The target is a type II toxin-antitoxin system RelE/ParE family toxin from Anaerovibrio, and the binder is an 89-residue minibinder.

Target sequence: MYNIRFYEDENGISETREYIRSIISKQDKNNRIKANKINDYMKVLRANGTRAGKPFVKHIDGDIWELRPLDDRFMFALWTGQTFLILNHFVKKSQKTPKREIDKAKSMLKNYVGRIGRDE
Starting binder sequence: MLDEEDREIVLRIAKDAIASRPDLDFAVEKLDDFTFEPPDEDDDSDEDTWVFFFKDRNGNSFALVVYKNGDTYEVTLFVLNAGLLEELR

Predicted complex (target, then binder):
Amino acid sequence: MYNIRFYEDENGISETREYIRSIISKQDKNNRIKANKINDYMKVLRANGTRAGKPFVKHIDGDIWELRPLDDRFMFALWTGQTFLILNHFVKKSQKTPKREIDKAKSMLKNYVGRIGRDE
Amino acid sequence: MLDEEDREIVLRIAKDAIASRPDLDFAVEKLDDFTFEPPDEDDDSDEDTWVFFFKDRNGNSFALVVYKNGDTYEVTLFVLNAGLLEELR
């Protein structure tokens, strides 16, 4: 059993959480499907961690993993022993995860650990 | 997932896995209307993976995953709700 936390910048803003809120607020069929998939995949991660494996998660580089609901991609890392930190989000446009998104995720994790620590 | 024969095999395996768990209160015929999630093609594999998300009558959430690896199929059931997690503690 794991906790899920969203990265927040120094101002308490999480772009990933705001993206999810925007999807939930929309009423059309496609966004309801997206929201349900994101929720289901987050439940898998919370209940099983990265041991859930394919098709829910993919190891990307170092500490960085990717949650893969439909065309949405959420980069995340194990921040503490029982807490995953959701870092950034993008919509898949190609077969490979863009290097920019990987570098952004690593930077966000490093920033968060520097500000908050790992044991708290 | 790519053809109808695989769909029929995967559906049968999923139904059998659910039916073998009398603690799951889920009507297996509801799987006939289920849309399979396609595997991600850049995920390095000959492996095909199909996911069924469902809830039982008690509101417990599950994911059943069928993996095709070569000529064999394997099935794994994931429990997704907090009630089962208290039992694991």

Every structure and binding effect discussed here is a computational inference, not a laboratory observation.

The first round makes four replacements in the binder, D42Y/D43W/F53L/L85I. In the parent sequence, Asp42 forms a salt bridge with the target's Arg68 and also contacts its Gln95. Asp43 sits lightly near the target's Lys58. Phe53, on a strand, lies against the target's Asp40, Tyr41, Val44 and Phe56, while Leu85 has no lasting contact. The combination underperforms the parent in silico, so the parent stays. The model finds no reliable bound arrangement, so there are no new contacts to read. One likely factor is the loss of two negative charges facing basic target residues.

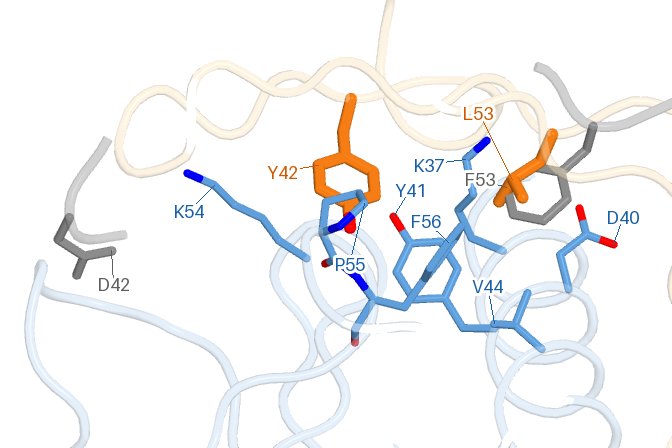
Close-up of D42Y and F53L, with the variant laid onto the earlier design's pose: old side chains gray, new ones orange, and target residues, including Tyr41, Val44 and Phe56, blue. Only one of the repeated predictions is pictured each time, with dashes for its possible hydrogen bonds; the text counts only contacts that most of the models share.

Next comes D40P/D43E/L80D on the same parent sequence. The binder's Asp40 forms salt bridges with the target's Arg68, Arg73 and Lys92. Asp43 is again the light neighbor of Lys58, and Leu80 lies against the target's Lys43 and Val44. Predicted affinity falls, and the parent is kept. The variant's interface can't be modelled with confidence. Proline's side chain can neither pair charges nor hydrogen-bond, which probably suits that basic patch poorly, though the round doesn't separate the three effects.

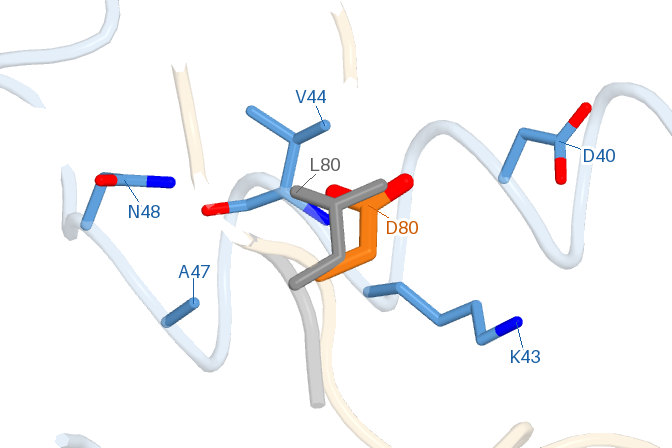
Close-up of L80D, with the target's Lys43, Val44 and Ala47 among the residues drawn.

The third round is E37R/F53N/L80E. Glu37 on the binder's first strand forms a salt bridge with the target's Lys37. Phe53 and Leu80 have the mostly nonpolar contacts already described. This set is computed to be unfavorable, and the parent sequence doesn't change. Again no dependable interface emerges. E37R places a positive charge where a negative one had faced a lysine, so repulsion is a plausible contributor.

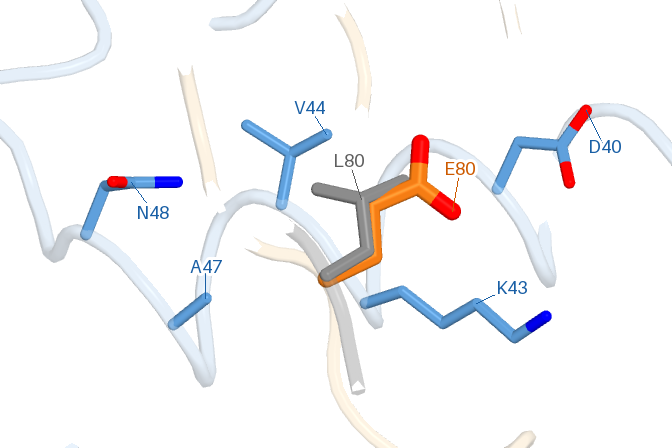
Close-up of L80E, with the target's Lys43, Val44 and Asn48 among the residues drawn.

Now D40I/D42T/F53Y. The two aspartates are the binder's salt-bridge partners for the target's Arg68, with Asp40 also reaching Arg73 and Lys92. Phe53 sits among Asp40, Tyr41, Val44 and Phe56 of the target. Computed binding goes down, so these replacements are dropped. With no trustworthy pose, the cause remains open, but removing both acids from a strongly basic area is a reasonable suspect. F53Y can't be judged separately.

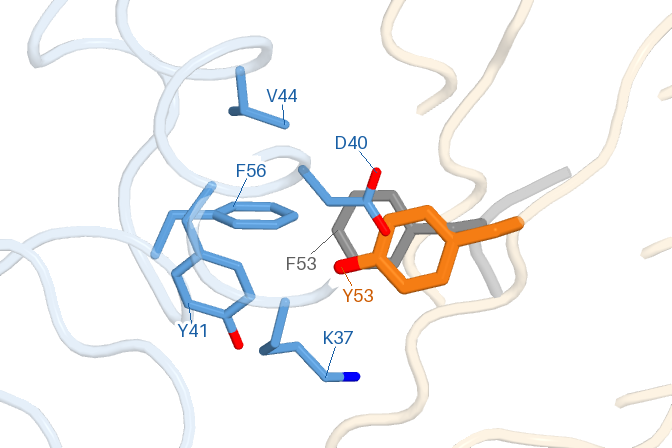
Close-up of F53Y, with the target's Asp40, Tyr41, Val44 and Phe56 among the residues drawn.

The following round tests E47Y/S61D/L80D. Glu47 has slight contact with the target's Lys54, and Ser61 has slight contact with its Lys43. Leu80 is the more engaged residue, resting on Lys43 and Val44. The trio underperforms in silico and isn't carried forward. The modelled complex is too uncertain to show what replaces those contacts. An aspartate at 80 might attract Lys43, but it gives up nonpolar surface beside Val44, which may be part of the problem.

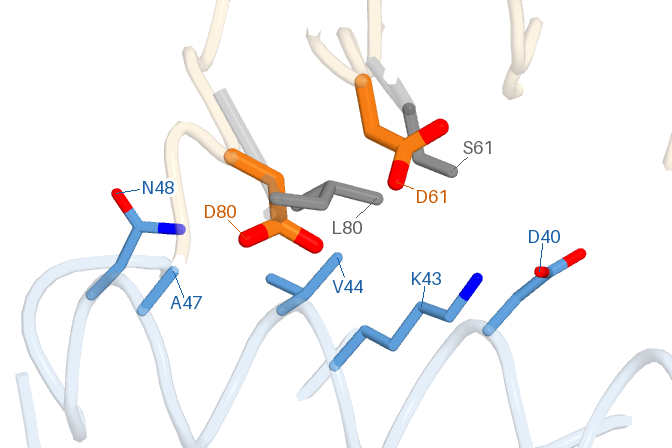
Close-up of L80D and S61D, with the target's Lys43 and Val44 among the residues drawn.

Round six combines E41Q/A63H/L80F/L85F. In the parent sequence, Glu41 lightly meets the target's Gln95, and Ala63 lightly meets Val44 and Phe56. Leu80 covers Lys43 and Val44, and Leu85 has no steady partner. Predicted affinity falls, leaving the parent in place. No clear bound structure comes out of the model. A63H puts a larger, more polar side chain near two nonpolar target residues, a possible reason that this round can't isolate.

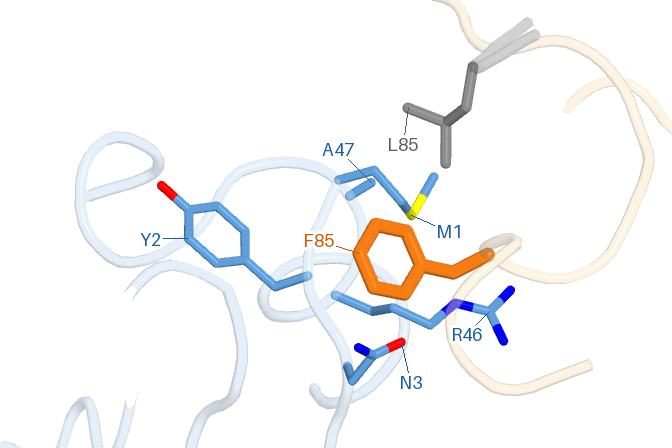
Close-up of L85F, with the variant laid onto the earlier design's pose and the target's Met1, Tyr2, Asn3, Arg46 and Ala47 drawn.

In the next round the replacements are T49Q/F78N/V79M. The binder's Thr49 lies against the target's Pro55. Phe78 contacts the target's Asn48, Ala52 and Phe56, and Val79 lightly meets Ala47 and Asn48. The set is computed to be unfavorable, and the parent sequence stands. Once more the variant's contacts can't be assigned. F78N exchanges a large aromatic side chain for a small polar one next to Ala52 and Phe56, which probably hurts.

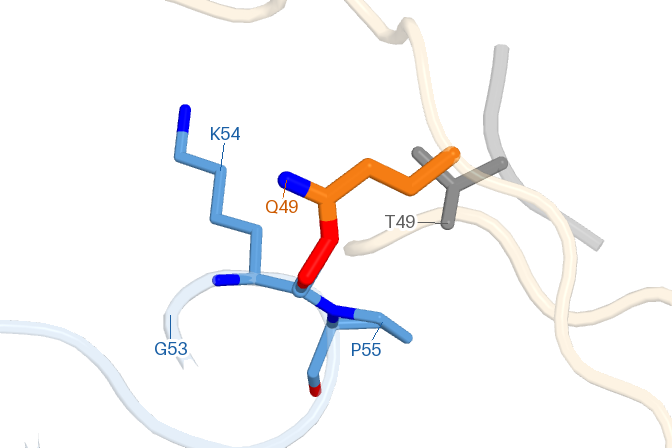
Close-up of T49Q, with the target's Gly53, Lys54 and Pro55 drawn.

The eighth round is a single replacement, T76R. Thr76 is on the binder's fourth strand and has no steady contact with the target. The variant outperforms the parent in silico and becomes the new parent sequence. Arg76's side chain now hydrogen-bonds to the backbone of the target's Arg51 and Ala52. Elsewhere, binder Thr35 picks up the target's Lys37 as Glu37 releases it and moves onto Pro55. Asp40 loses Arg73, and Phe53 loses Phe56. A long, polar side chain that finds hydrogen-bonding partners is the likely benefit.

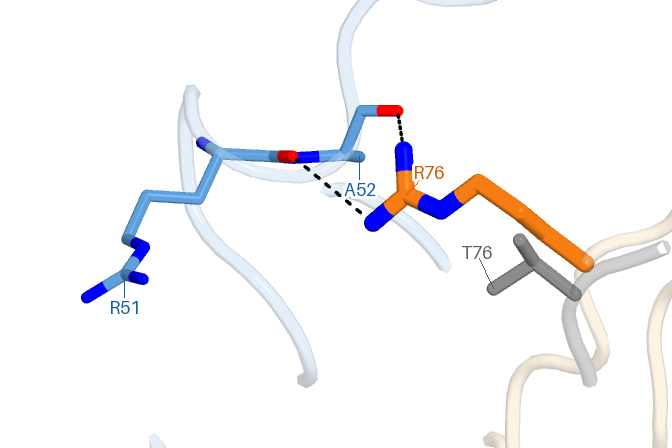
Close-up of T76R, with the target's Arg51 and Ala52 drawn.

On this new parent, the next set is S45D/L80A/N81A. Ser45 hydrogen-bonds to the target's Lys54, Leu80 lies on Lys43 and Val44, and Asn81 rests on Met1. Computed binding goes up, and all three replacements are carried forward. Asp45 makes a salt bridge with Lys54. Ala80 keeps only Lys43, while Ala81 keeps Met1 and gains a backbone-to-backbone hydrogen bond with Lys43. Phe53 regains Phe56, although Arg76 loses its bond to Ala52. The added negative charge opposite Lys54 is a sensible partial explanation; the round can't divide the credit.

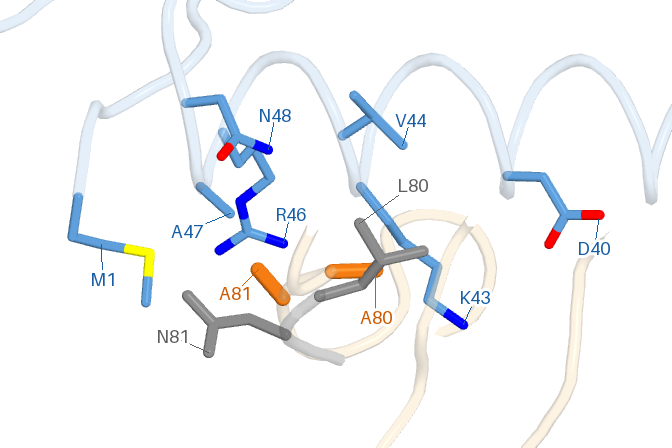
Close-up of N81A and L80A, with the target's Met1, Lys43, Val44 and Arg46 among the residues drawn.

Then comes E37V/F78L/E87F. Glu37 now hydrogen-bonds to the target's Tyr41 and touches Pro55. Phe78 covers Asn48, Ala52 and Phe56, and Glu87 has a salt bridge with Arg46. Predicted affinity rises, and this triple variant becomes the parent sequence. Val37 retains Pro55, Leu78 retains only Phe56, and Phe87 has no steady contact yet. Arg76 again bonds to the backbone of both Arg51 and Ala52, and Ala81 reaches Arg46. Valine is a good nonpolar match for Pro55, but the listed contacts don't fully explain the gain.

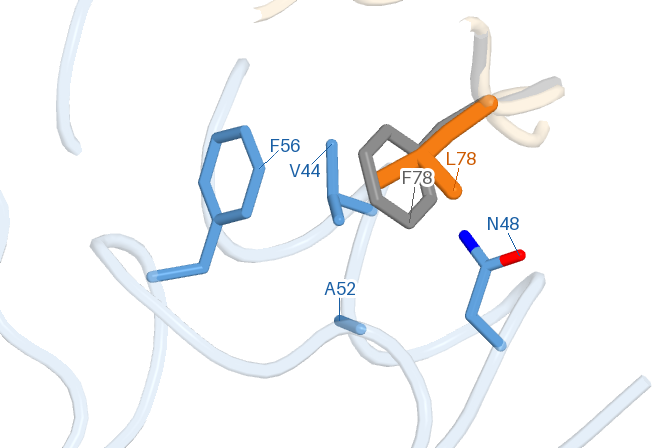
Close-up of F78L, with the target's Val44, Asn48, Ala52 and Phe56 drawn.

L85F now appears alone. In the current parent, Leu85 lies against the target's Ile24 and Asn39, and its backbone hydrogen-bonds to Asn39. Computed binding is essentially unchanged, so the parent is retained. Phe85 keeps those contacts and adds Ala35. Phe87 also gains Ile4 and Met42, while Leu84 loses Met42. The larger aromatic ring seems to be accommodated, with gains and losses that may roughly cancel.

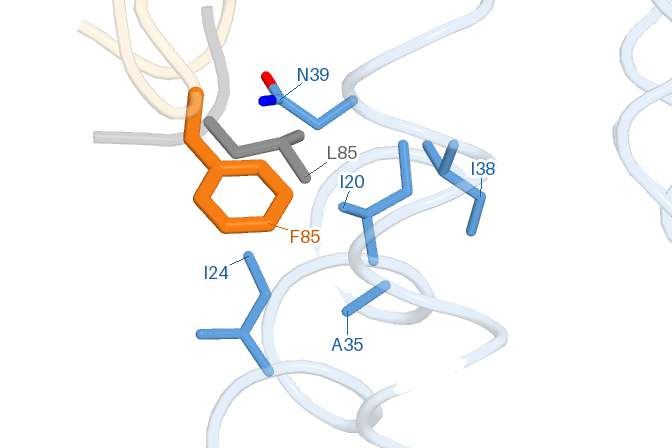
Close-up of L85F, with the target's Ile20, Ile24, Ala35, Ile38 and Asn39 drawn.

The next combination is E41L/D42G/A80P/L84K. Glu41 contacts the target's Gln95 and hydrogen-bonds to it through its backbone. Asp42 forms a salt bridge with Lys58 and touches Lys96. Ala80 lies on Lys43 and Val44, and Leu84 on Ile4, Met42 and Arg46. The set underperforms in silico and is set aside. Leu41 and Pro80 preserve their predecessors' contacts, but Gly42 has none that last and Lys84 only grazes Arg46. Binder Leu88 also loses Phe6 and Arg21. L84K swaps nonpolar surface for a positive charge near an arginine, a likely but unisolated cost.

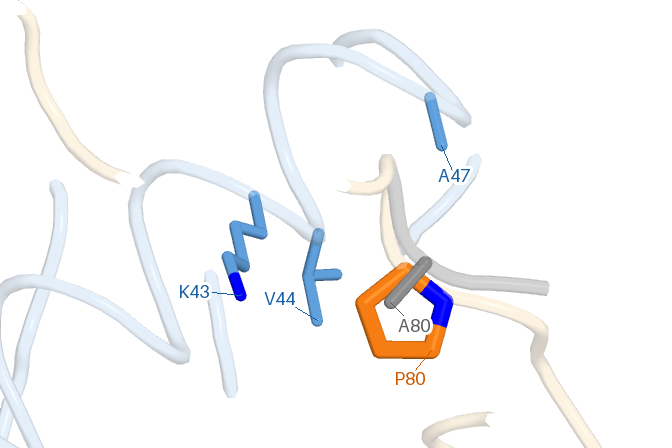
Close-up of A80P, with the target's Lys43, Val44 and Ala47 drawn.

V79P is tested by itself. Val79's backbone hydrogen-bonds to the target's Asn48. Predicted affinity stays level, and the parent sequence is unchanged. Pro79 keeps that bond and adds side-chain contact with Asn48, while Glu41 loses its backbone bond to Gln95. The small nonpolar side chain seems tolerated here.

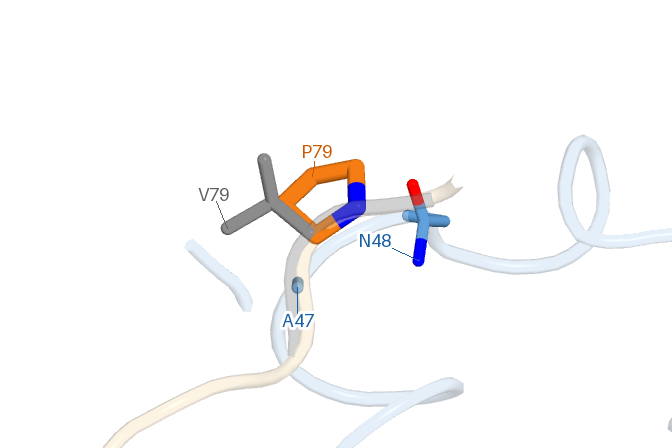
Close-up of V79P, with the target's Ala47 and Asn48 drawn.

Another round makes E41D/T49S/K55R. Glu41 engages Gln95, Thr49 makes slight contact with Lys54 and Pro55, and Lys55 places its positive charge near the target's Lys43. In silico, the result is about even, so none is carried forward. Asp41 keeps the Gln95 contacts, Ser49 lies against Pro55, and Arg55 leaves the like charges in place. The replacements preserve each side chain's charge or polarity, which fits the small net effect.

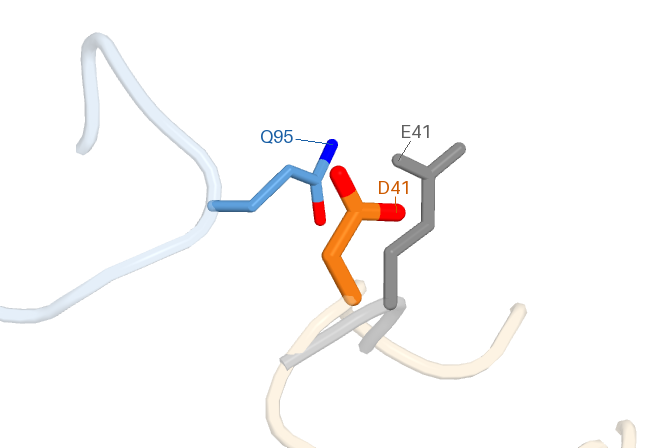
Close-up of E41D, with the target's Gln95 drawn.

D40Q follows as a single replacement. Asp40 now forms salt bridges with the target's Lys58 and Arg68. Computed binding neither rises nor falls appreciably, and the parent stays. Gln40 instead hydrogen-bonds to Arg73 and lies against Lys92. Nearby, Asp42 shifts its salt bridge from Lys58 to Arg68. Glutamine gives up the charge but remains polar, and the neighboring aspartate may help compensate.

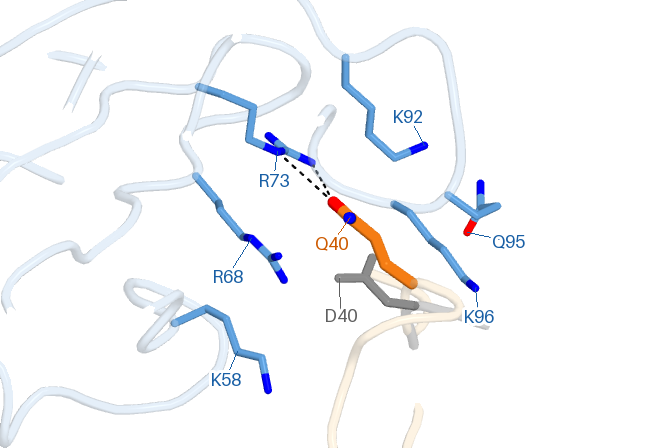
Close-up of D40Q, with the target's Lys58, Arg68, Arg73 and Lys92 among the residues drawn.

The next round joins D40Q/T49S/V79P/L85F. The old residues are those just described: Asp40 on Lys58 and Arg68, Thr49 near Lys54 and Pro55, Val79 bonded to Asn48, and Leu85 on Ile24 and Asn39. Together they outperform the parent in silico and become the new parent sequence. Gln40 takes Arg73 and Lys92, Ser49 meets Pro55, Pro79 touches Ala47 and Asn48, and Phe85 adds Ala35. Glu41 also gains Lys96. Small, compatible effects may add up here, but the contacts don't show which matter most.

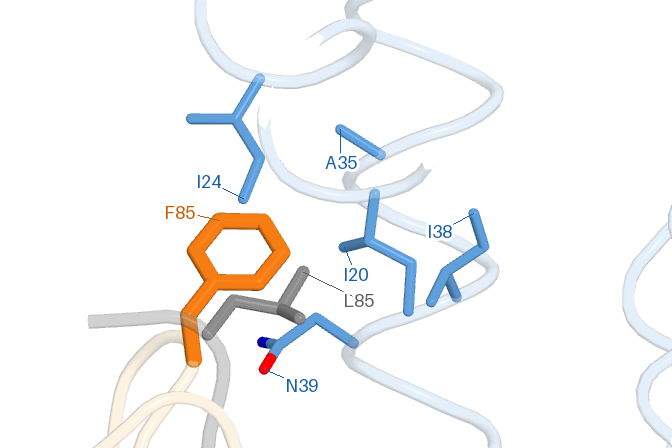
Close-up of L85F in the combined variant, with the target's Ile20, Ile24, Ala35, Ile38 and Asn39 drawn.

This last variant is the best design overall, and it is predicted to be far better than the starting sequence.

Final binder sequence: MLDEEDREIVLRIAKDAIASRPDLDFAVEKLDDFTFVPPQEDDDDDEDSWVFFFKDRNGNSFALVVYKNGDTYEVRLLPAAAGLFEFLR

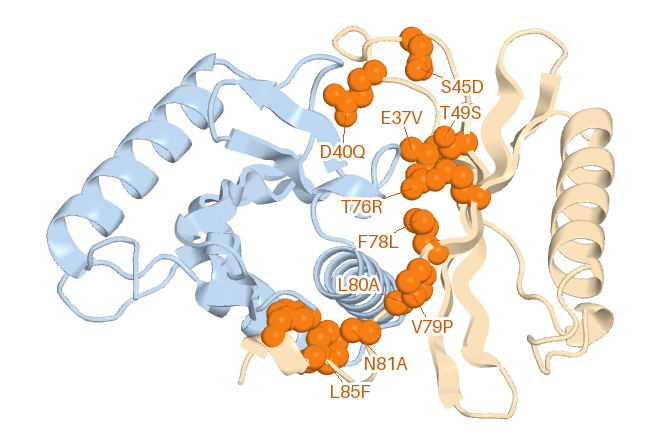
The whole final complex, with the target pale blue, the binder pale orange, and side chains that differ from the start shown as orange spheres.

Taken together, the predictions favor a binder that matches a basic, partly greasy surface. Around the target's Lys58, Arg68, Arg73 and Lys92, keep an aspartate at 42; tyrosine, threonine and glycine there appear only in losing combinations. Position 40 can apparently be aspartate or glutamine, while proline and isoleucine appear only in losing sets. Aspartate at 45 suits Lys54.

Arg76 has the clearest support, because it was tested alone and reaches the backbone of Arg51 and Ala52. Near Pro55 and Phe56, the predictions favor valine at 37, phenylalanine at 53 and leucine at 78, with a small threonine or serine at 49. Leucine at 84 and phenylalanine at 85 and 87 supply nonpolar surface for the target's Ile4, Ile24 and Met42, although L85F alone changes little.

Things to avoid are positive charge at 37 or 84, polar asparagine at 53 or 78, and acids at 80, where alanine does well. Most of these warnings come from grouped replacements, so they are better treated as leads than as rules.